Student: What surface of the target does this minibinder cover?

Tutor: It covers a patch of helices and strands on RayT, a REP element-mobilizing transposase from Dyadobacter. All structures and effects on binding here come from computation, not measurement.

Student: The target sequence is: MANTYTQLYIHIVFSVKGRESLISKAWKNDLYAYIGGIILNHRSKPLAINGMPDHIHILVGYSPSTPLPTLVEEIKTSSNKWIKEHFNVVNFNWQKGYGAFSYSRSSLDKLIRYIANQEKHHRKKTFREEYLQMLRDFEVEYKNEYLFDFQEIFAWS

The 72-residue starting binder is: DDDDYLFGKLGFEAFEFTKVSGAKNAEELVEKFIAYVRERDSSERTERILRRVVEIFRDDDIVELFEELYFR

The two are predicted to dock like this:
Amino acid sequence: MANTYTQLYIHIVFSVKGRESLISKAWKNDLYAYIGGIILNHRSKPLAINGMPDHIHILVGYSPSTPLPTLVEEIKTSSNKWIKEHFNVVNFNWQKGYGAFSYSRSSLDKLIRYIANQEKHHRKKTFREEYLQMLRDFEVEYKNEYLFDFQEIFAWS
Amino acid sequence: DDDDYLFGKLGFEAFEFTKVSGAKNAEELVEKFIAYVRERDSSERTERILRRVVEIFRDDDIVELFEELYFR
């Protein structure tokens, strides 16, 4: 909208459902590009997309023309179908739920680098350790029974 | 479909390209990215999709963001 001015930068994080749904190094970049296209089609900016076999980080310059839960659901539903059709991972699924954390414009450069360096970050740290630290840093209260079912992944296979 | 996939791929590649391009403004960025893509794929389909992708960098909000993050 021409008279609407926003600076909304959202770091979205979610996880695969289990070992049958691990993302492969061979097609991860194709998946990230597909997700980037969904974000672009919702008038939002895919500033960084990266992850590990068990989870994905998406940094979005977010347009409120699409409600955030709707955007996340479109990403999950469409990418799930696309993975099954293109890479023959017939049992691929994302877990329900996602984390979403807002950032200032001045924080974006550091966050983009953090997302780009996921492989290095996770050599000694699990996704569980990372996600819980994010919840603590943003002072988000949580219940253990509503967290993801976490895998222990340290490298691409 | 294939066009949506190619648009997403090229669009995301343009965002990644911006991070390392050395471009000083949106016009230079677009010129560099067009050259980068054409060197690798000169098909009519890619040209059509590339025109859609470069329109992203005519959005004032995106130009302002890139000026802060990547352009001097």

How do they meet?

Tutor: Binder helix 1 lies along the target helix bearing D30, A33 and L40, and reaches target strand residues K45, P46, L47 and I49. Binder helix 3 also touches target L40, while helix 4 extends across the strands to target R105 and L108.

Student: What happens with F7N/L65V/E68K, in helices 1 and 4?

Tutor: This variant is predicted to bind far worse, so the starting design remains the current lead. Originally, binder F7 grazes target L40 and N41, L65 rests against target Y9, L47 and R105, and binder E68 forms a salt bridge with that arginine. The variant cannot be placed reliably. Less hydrophobic surface and a reversed charge could both contribute.

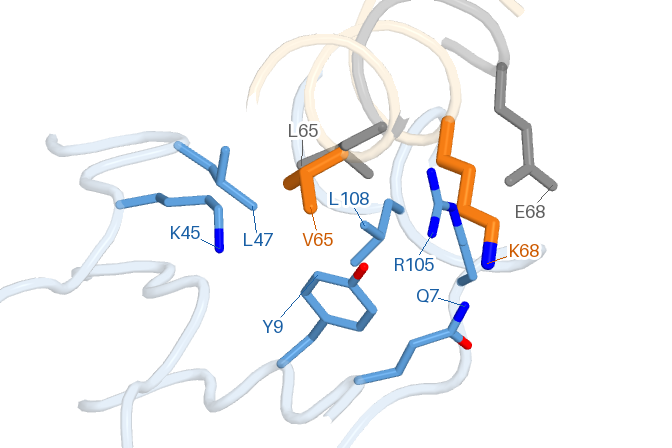
L65V and E68K, overlaid on the earlier pose near target Y9, L47 and R105, with old side chains gray, new ones orange and target residues blue. Only one of the repeated predictions is pictured each time, with dashes for its possible hydrogen bonds; the text counts only contacts that most of the models share.

Student: And G11Y/E47K/D59E?

Tutor: That brings a large predicted gain and becomes the current lead. In helix 1, G11 only brushes target L40, whereas Y11 lies against target L40 and P46 and hydrogen-bonds to the P46 backbone. Binder position 47, in helix 3, has no lasting contact either way, and E59, in a loop, just reaches target K45. Binder D1 and D4 also gain contacts, while F15 loses its hold on the target strand. The tyrosine is the likeliest cause, though it is not tested alone.

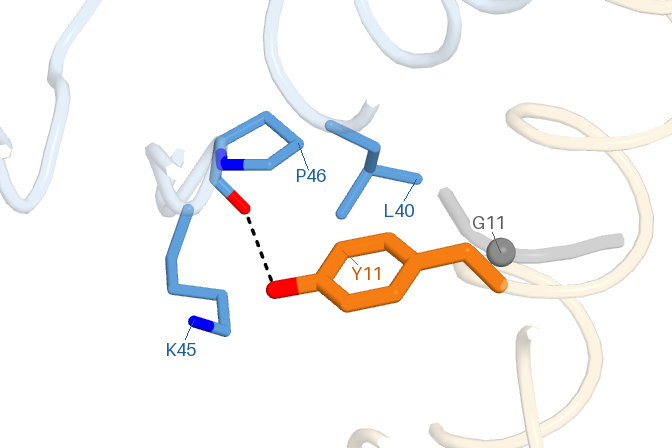
G11Y beside target L40, K45 and P46.

Student: What about K9M/L65S/F66V on that background?

Tutor: It is predicted to impair binding and is dropped. Binder position 9 skims target A33 with either side chain. In helix 4, L65 and F66 both lean on target L47, but S65 merely grazes target R105 and V66 has no stable contact. Uncovering the hydrophobic L47 plausibly explains the loss.

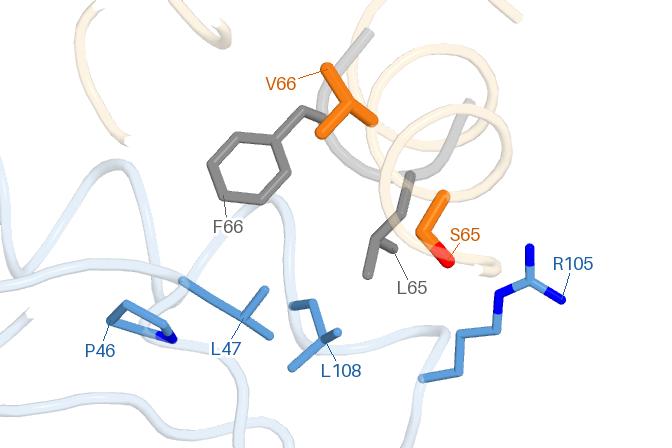
L65S and F66V with target P46, L47, R105 and L108.

Student: How does R52H, in helix 3, fare?

Tutor: Predicted binding is about the same, and R52 stays. Histidine gives up the arginine's hydrogen bond to target N41, while binder D4 picks up contact with target G37. That bond may be worth little, or its loss may be offset.

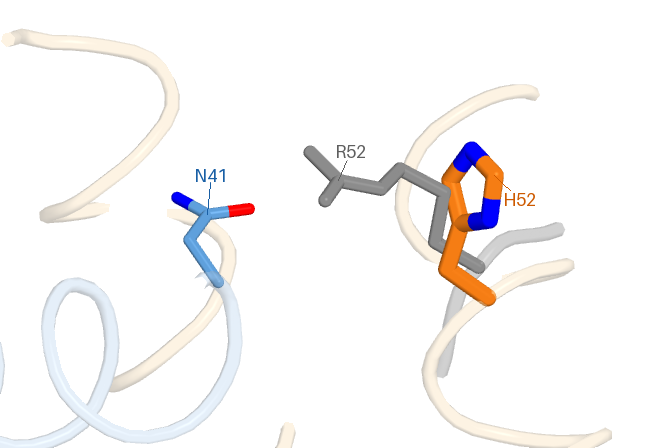
R52H and target N41.

Student: What does D4I do, near the start of helix 1?

Tutor: It is predicted to improve binding and joins the current lead. Aspartate touches target Y34 and hydrogen-bonds to N41; isoleucine instead settles against target Y34, G37 and I38. A branched hydrocarbon probably suits this nonpolar patch better than a charge that must shed water to sit there.

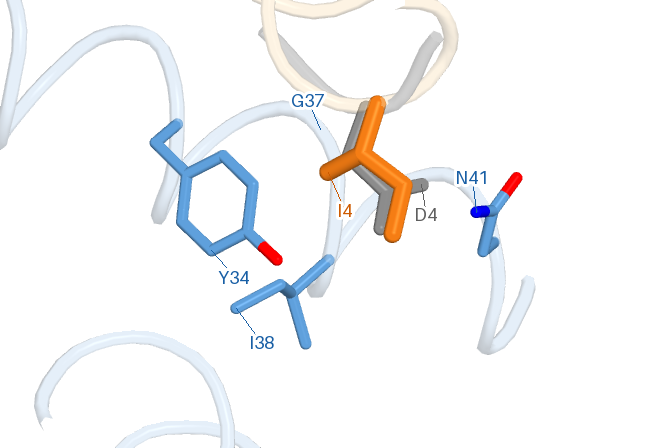
D4I among target Y34, G37, I38 and N41.

Student: And G8K, one turn along?

Tutor: The predicted loss is large, so glycine stays. Binder G8 lightly touches target A33, G36, G37 and L40, and with lysine no dependable bound arrangement emerges. Glycines facing each other let helices approach closely, so there is probably no room for a long side chain.

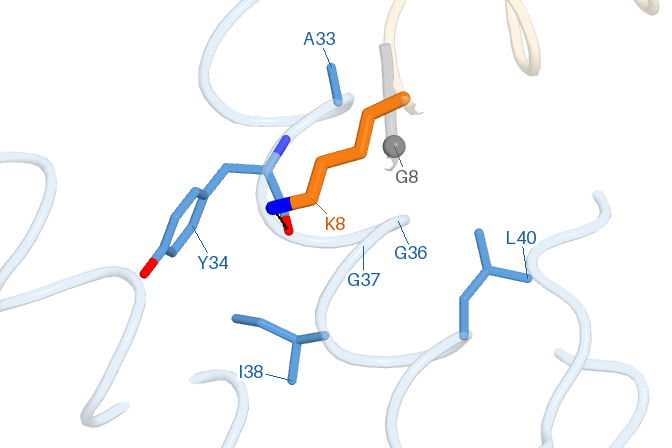
G8K with target A33, G36, G37 and L40.

Student: What comes of F12W/I56D/E64W?

Tutor: It is predicted to bind much worse and is set aside. In helix 1, F12 fits against target A33, P46 and I49, whereas W12 only brushes target L47, suggesting that the larger ring does not fit. In helix 3, D56 swaps packing against target K45 for a salt bridge, and in helix 4, W64 makes fuller contact with target R105. However, binder Y11 loses its hydrogen bond and E68 its salt bridge. No one substitution can be singled out.

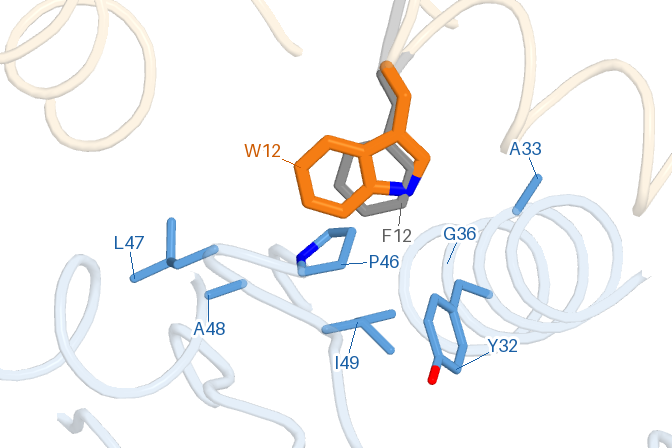
F12W near target A33, P46, L47 and I49.

Student: How about Y70F, in helix 4?

Tutor: Predicted binding is essentially unchanged, and the current lead keeps Y70. Both rings contact target I112, but phenylalanine lacks the hydroxyl that bonds to the backbone of target L47. That bond appears dispensable.

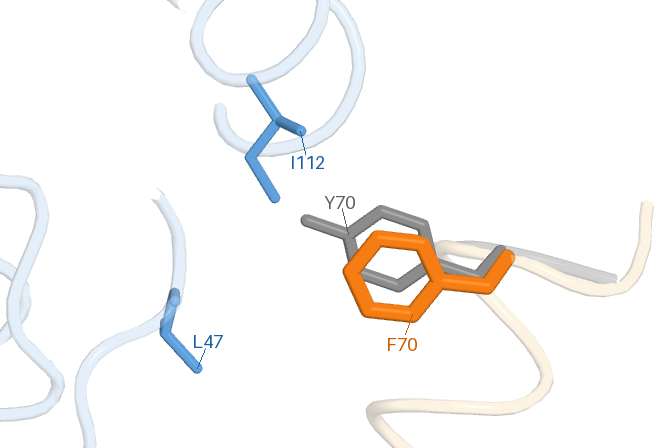
Y70F alongside target L47 and I112.

Student: What does G8N give?

Tutor: A large predicted loss, so it is not kept. The light contact of binder G8 with the target helix gives way to a complex too uncertain to interpret. Asparagine is neutral and shorter than lysine, which points to bulk rather than charge as the shared problem.

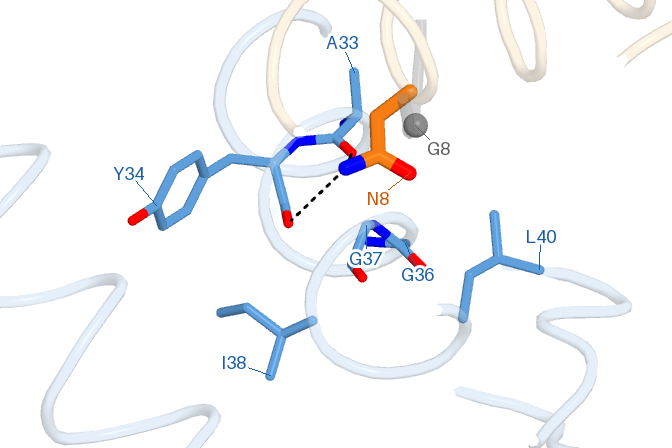
G8N with target A33, G36, G37 and L40.

Student: And Y5I/F12V/E68M?

Tutor: This variant is predicted to bind worse, leaving the current lead in place. In helix 1, I5 still touches target D30 and W82, but lacks the tyrosine's hydrogen bond to D30 and its contact with A33. Binder V12 no longer reaches target A33, P46 and I49, and binder M68 lies against target R105 without the salt bridge. Any of these losses could matter, and a new salt bridge from binder K9 to target D30 apparently cannot compensate.

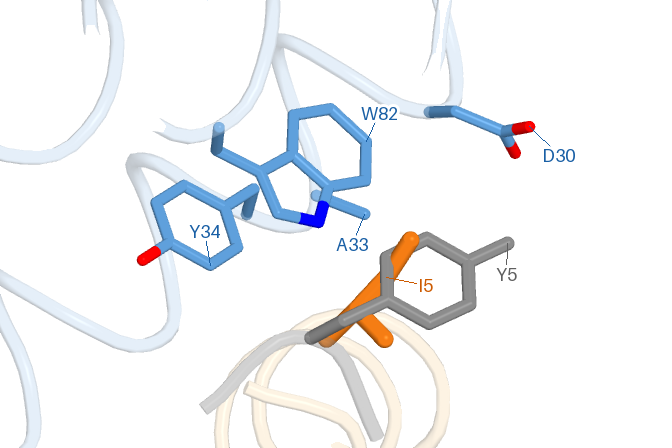
Y5I beside target D30, A33, Y34 and W82.

Student: What about G8A/Y11L/F12L, all in helix 1?

Tutor: Together they are predicted to impair binding severely and are discarded. They add a methyl group where binder G8 approaches the target helix, and remove the rings that cover target A33, L40, P46 and I49. Crowding and lost packing are both plausible, but there is no trustworthy placement from which to read new contacts.

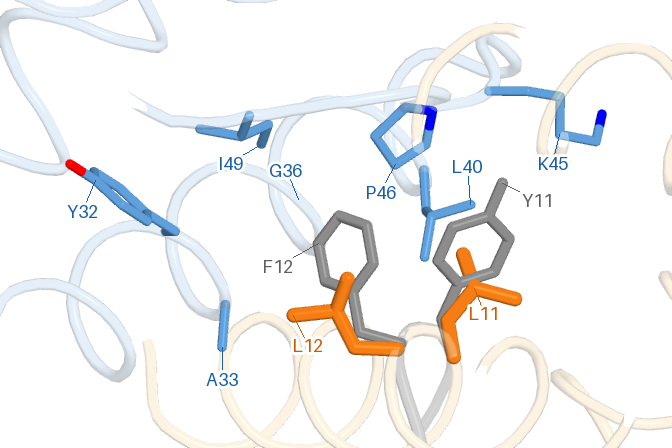
F12L and Y11L, superimposed on the earlier pose near target A33, L40, P46 and I49.

Student: How does F7W/L65Q/L69V compare?

Tutor: It shows a predicted loss and is not carried forward. Binder W7 contacts target L40 and N41 just as F7 does. Binder Q65 trades packing against target L47 and R105 for a hydrogen bond to target Y9. Binder L69 spans target L108, D109 and I112, while valine scarcely reaches D109. The thinner nonpolar contact from helix 4 seems the likeliest cause.

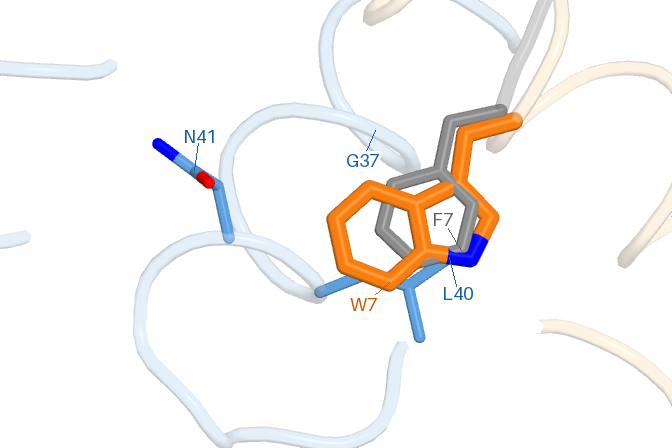
F7W next to target G37, L40 and N41.

Student: What happens with G8L/F15W/L69F?

Tutor: It is predicted to bind far worse and is not kept. In the current lead, binder G8 skims the target helix, F15 touches target L47, and binder L69 covers target L108, D109 and I112, but the variant has no reliable bound position. Leucine at binder position 8 is the main suspect, given G8K and G8N, though the larger rings may contribute.

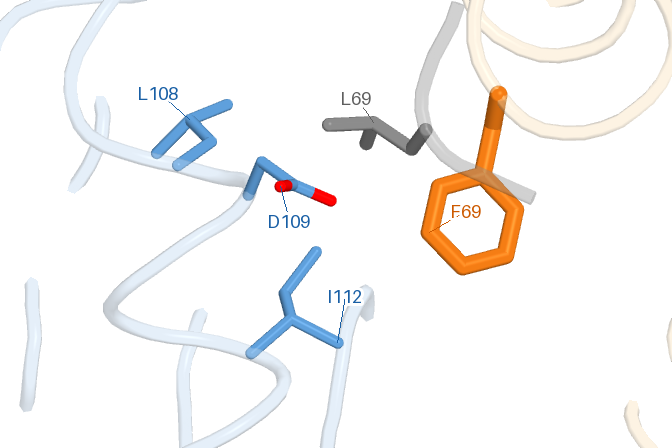
L69F, overlaid on the earlier pose near target L108, D109 and I112.

Student: And F7L by itself?

Tutor: Predicted binding holds about level, so F7 remains. Phenylalanine contacts target L40 and N41, and leucine contacts target G37 and L40. Either hydrophobic side chain seems adequate for covering L40.

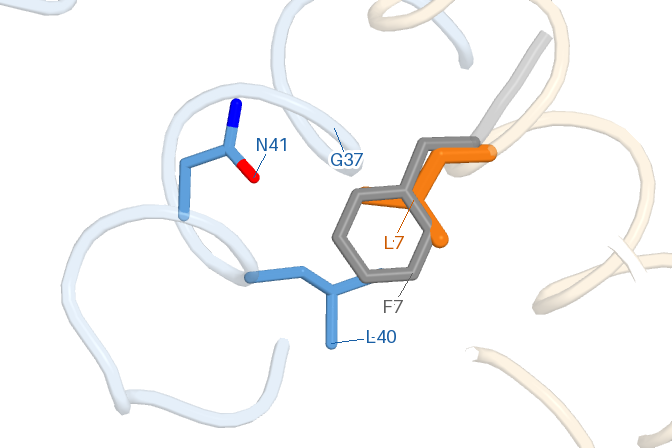
F7L next to target G37, L40 and N41.

Student: What is the effect of I62F, in helix 4?

Tutor: It is predicted to improve binding greatly and enters the current lead. Both side chains lie against target K45, and the broad ring may cover the lysine's hydrocarbon stem better. Binder L65 also gains target Y9 and L108, while binder F7 loses target N41 and binder F15 loses target L47. These shifts do not fully explain so large a gain.

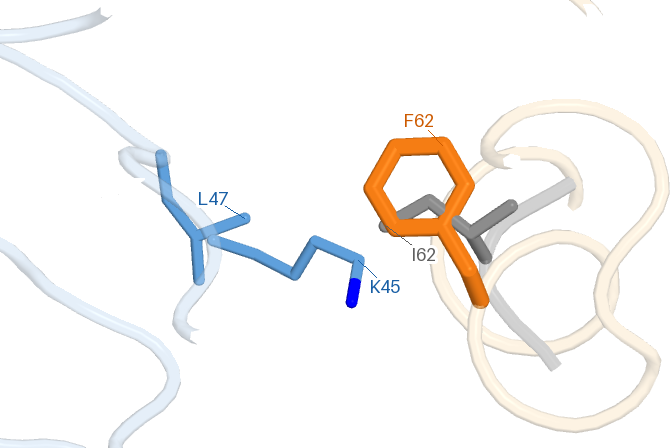
I62F with target K45 and L47.

Student: What does G8A do alone?

Tutor: It causes a large predicted loss, and glycine is retained. Alanine presses against target A33 and G36, which glycine only skims. Some contacts appear elsewhere, but binder I4 loses target I38 and binder I56 loses target L40. Even a methyl group may disturb the close fit of the helices, consistent with every other substitution at this position.

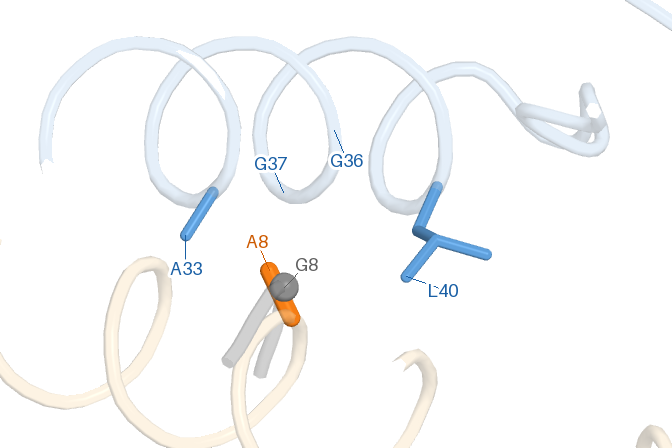
G8A with target A33, G36, G37 and L40.

Student: Which design comes out best overall?

Tutor: The one carrying D4I/G11Y/E47K/D59E/I62F, which is predicted to bind far better than the start, with a confidently modelled interface. Its sequence is: DDDIYLFGKLYFEAFEFTKVSGAKNAEELVEKFIAYVRERDSSERTKRILRRVVEIFREDDFVELFEELYFR

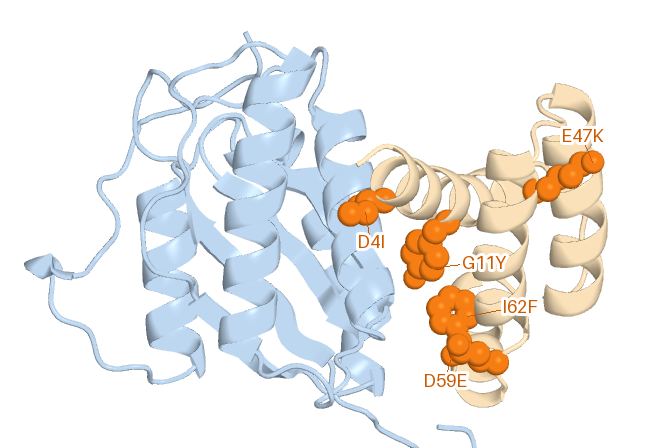
The whole final complex, with the target pale blue, the binder pale orange and side chains that differ from the start as orange spheres.

Student: So what does this target want from a binder?

Tutor: The predictions favor glycine at binder position 8, opposite target G36 and G37, surrounded by larger, mostly nonpolar side chains. These are I4 against target Y34 and I38, Y5 against target D30 and W82, Y11 against target L40 and P46, and F12 against target A33, P46 and I49. Position 7 accepts phenylalanine or leucine.

In helix 4, they favor F62 over target K45, leucines at 65 and 69 covering target L47, L108 and I112, and E68 paired with target R105. The hydrogen bonds from binder R52 and Y70 seem optional. Above all, the predictions argue against any side chain at position 8. Less certainly, because those substitutions come in combinations, they also disfavor resizing F12, putting smaller or polar residues at 65, shrinking L69, and removing the charge at 68.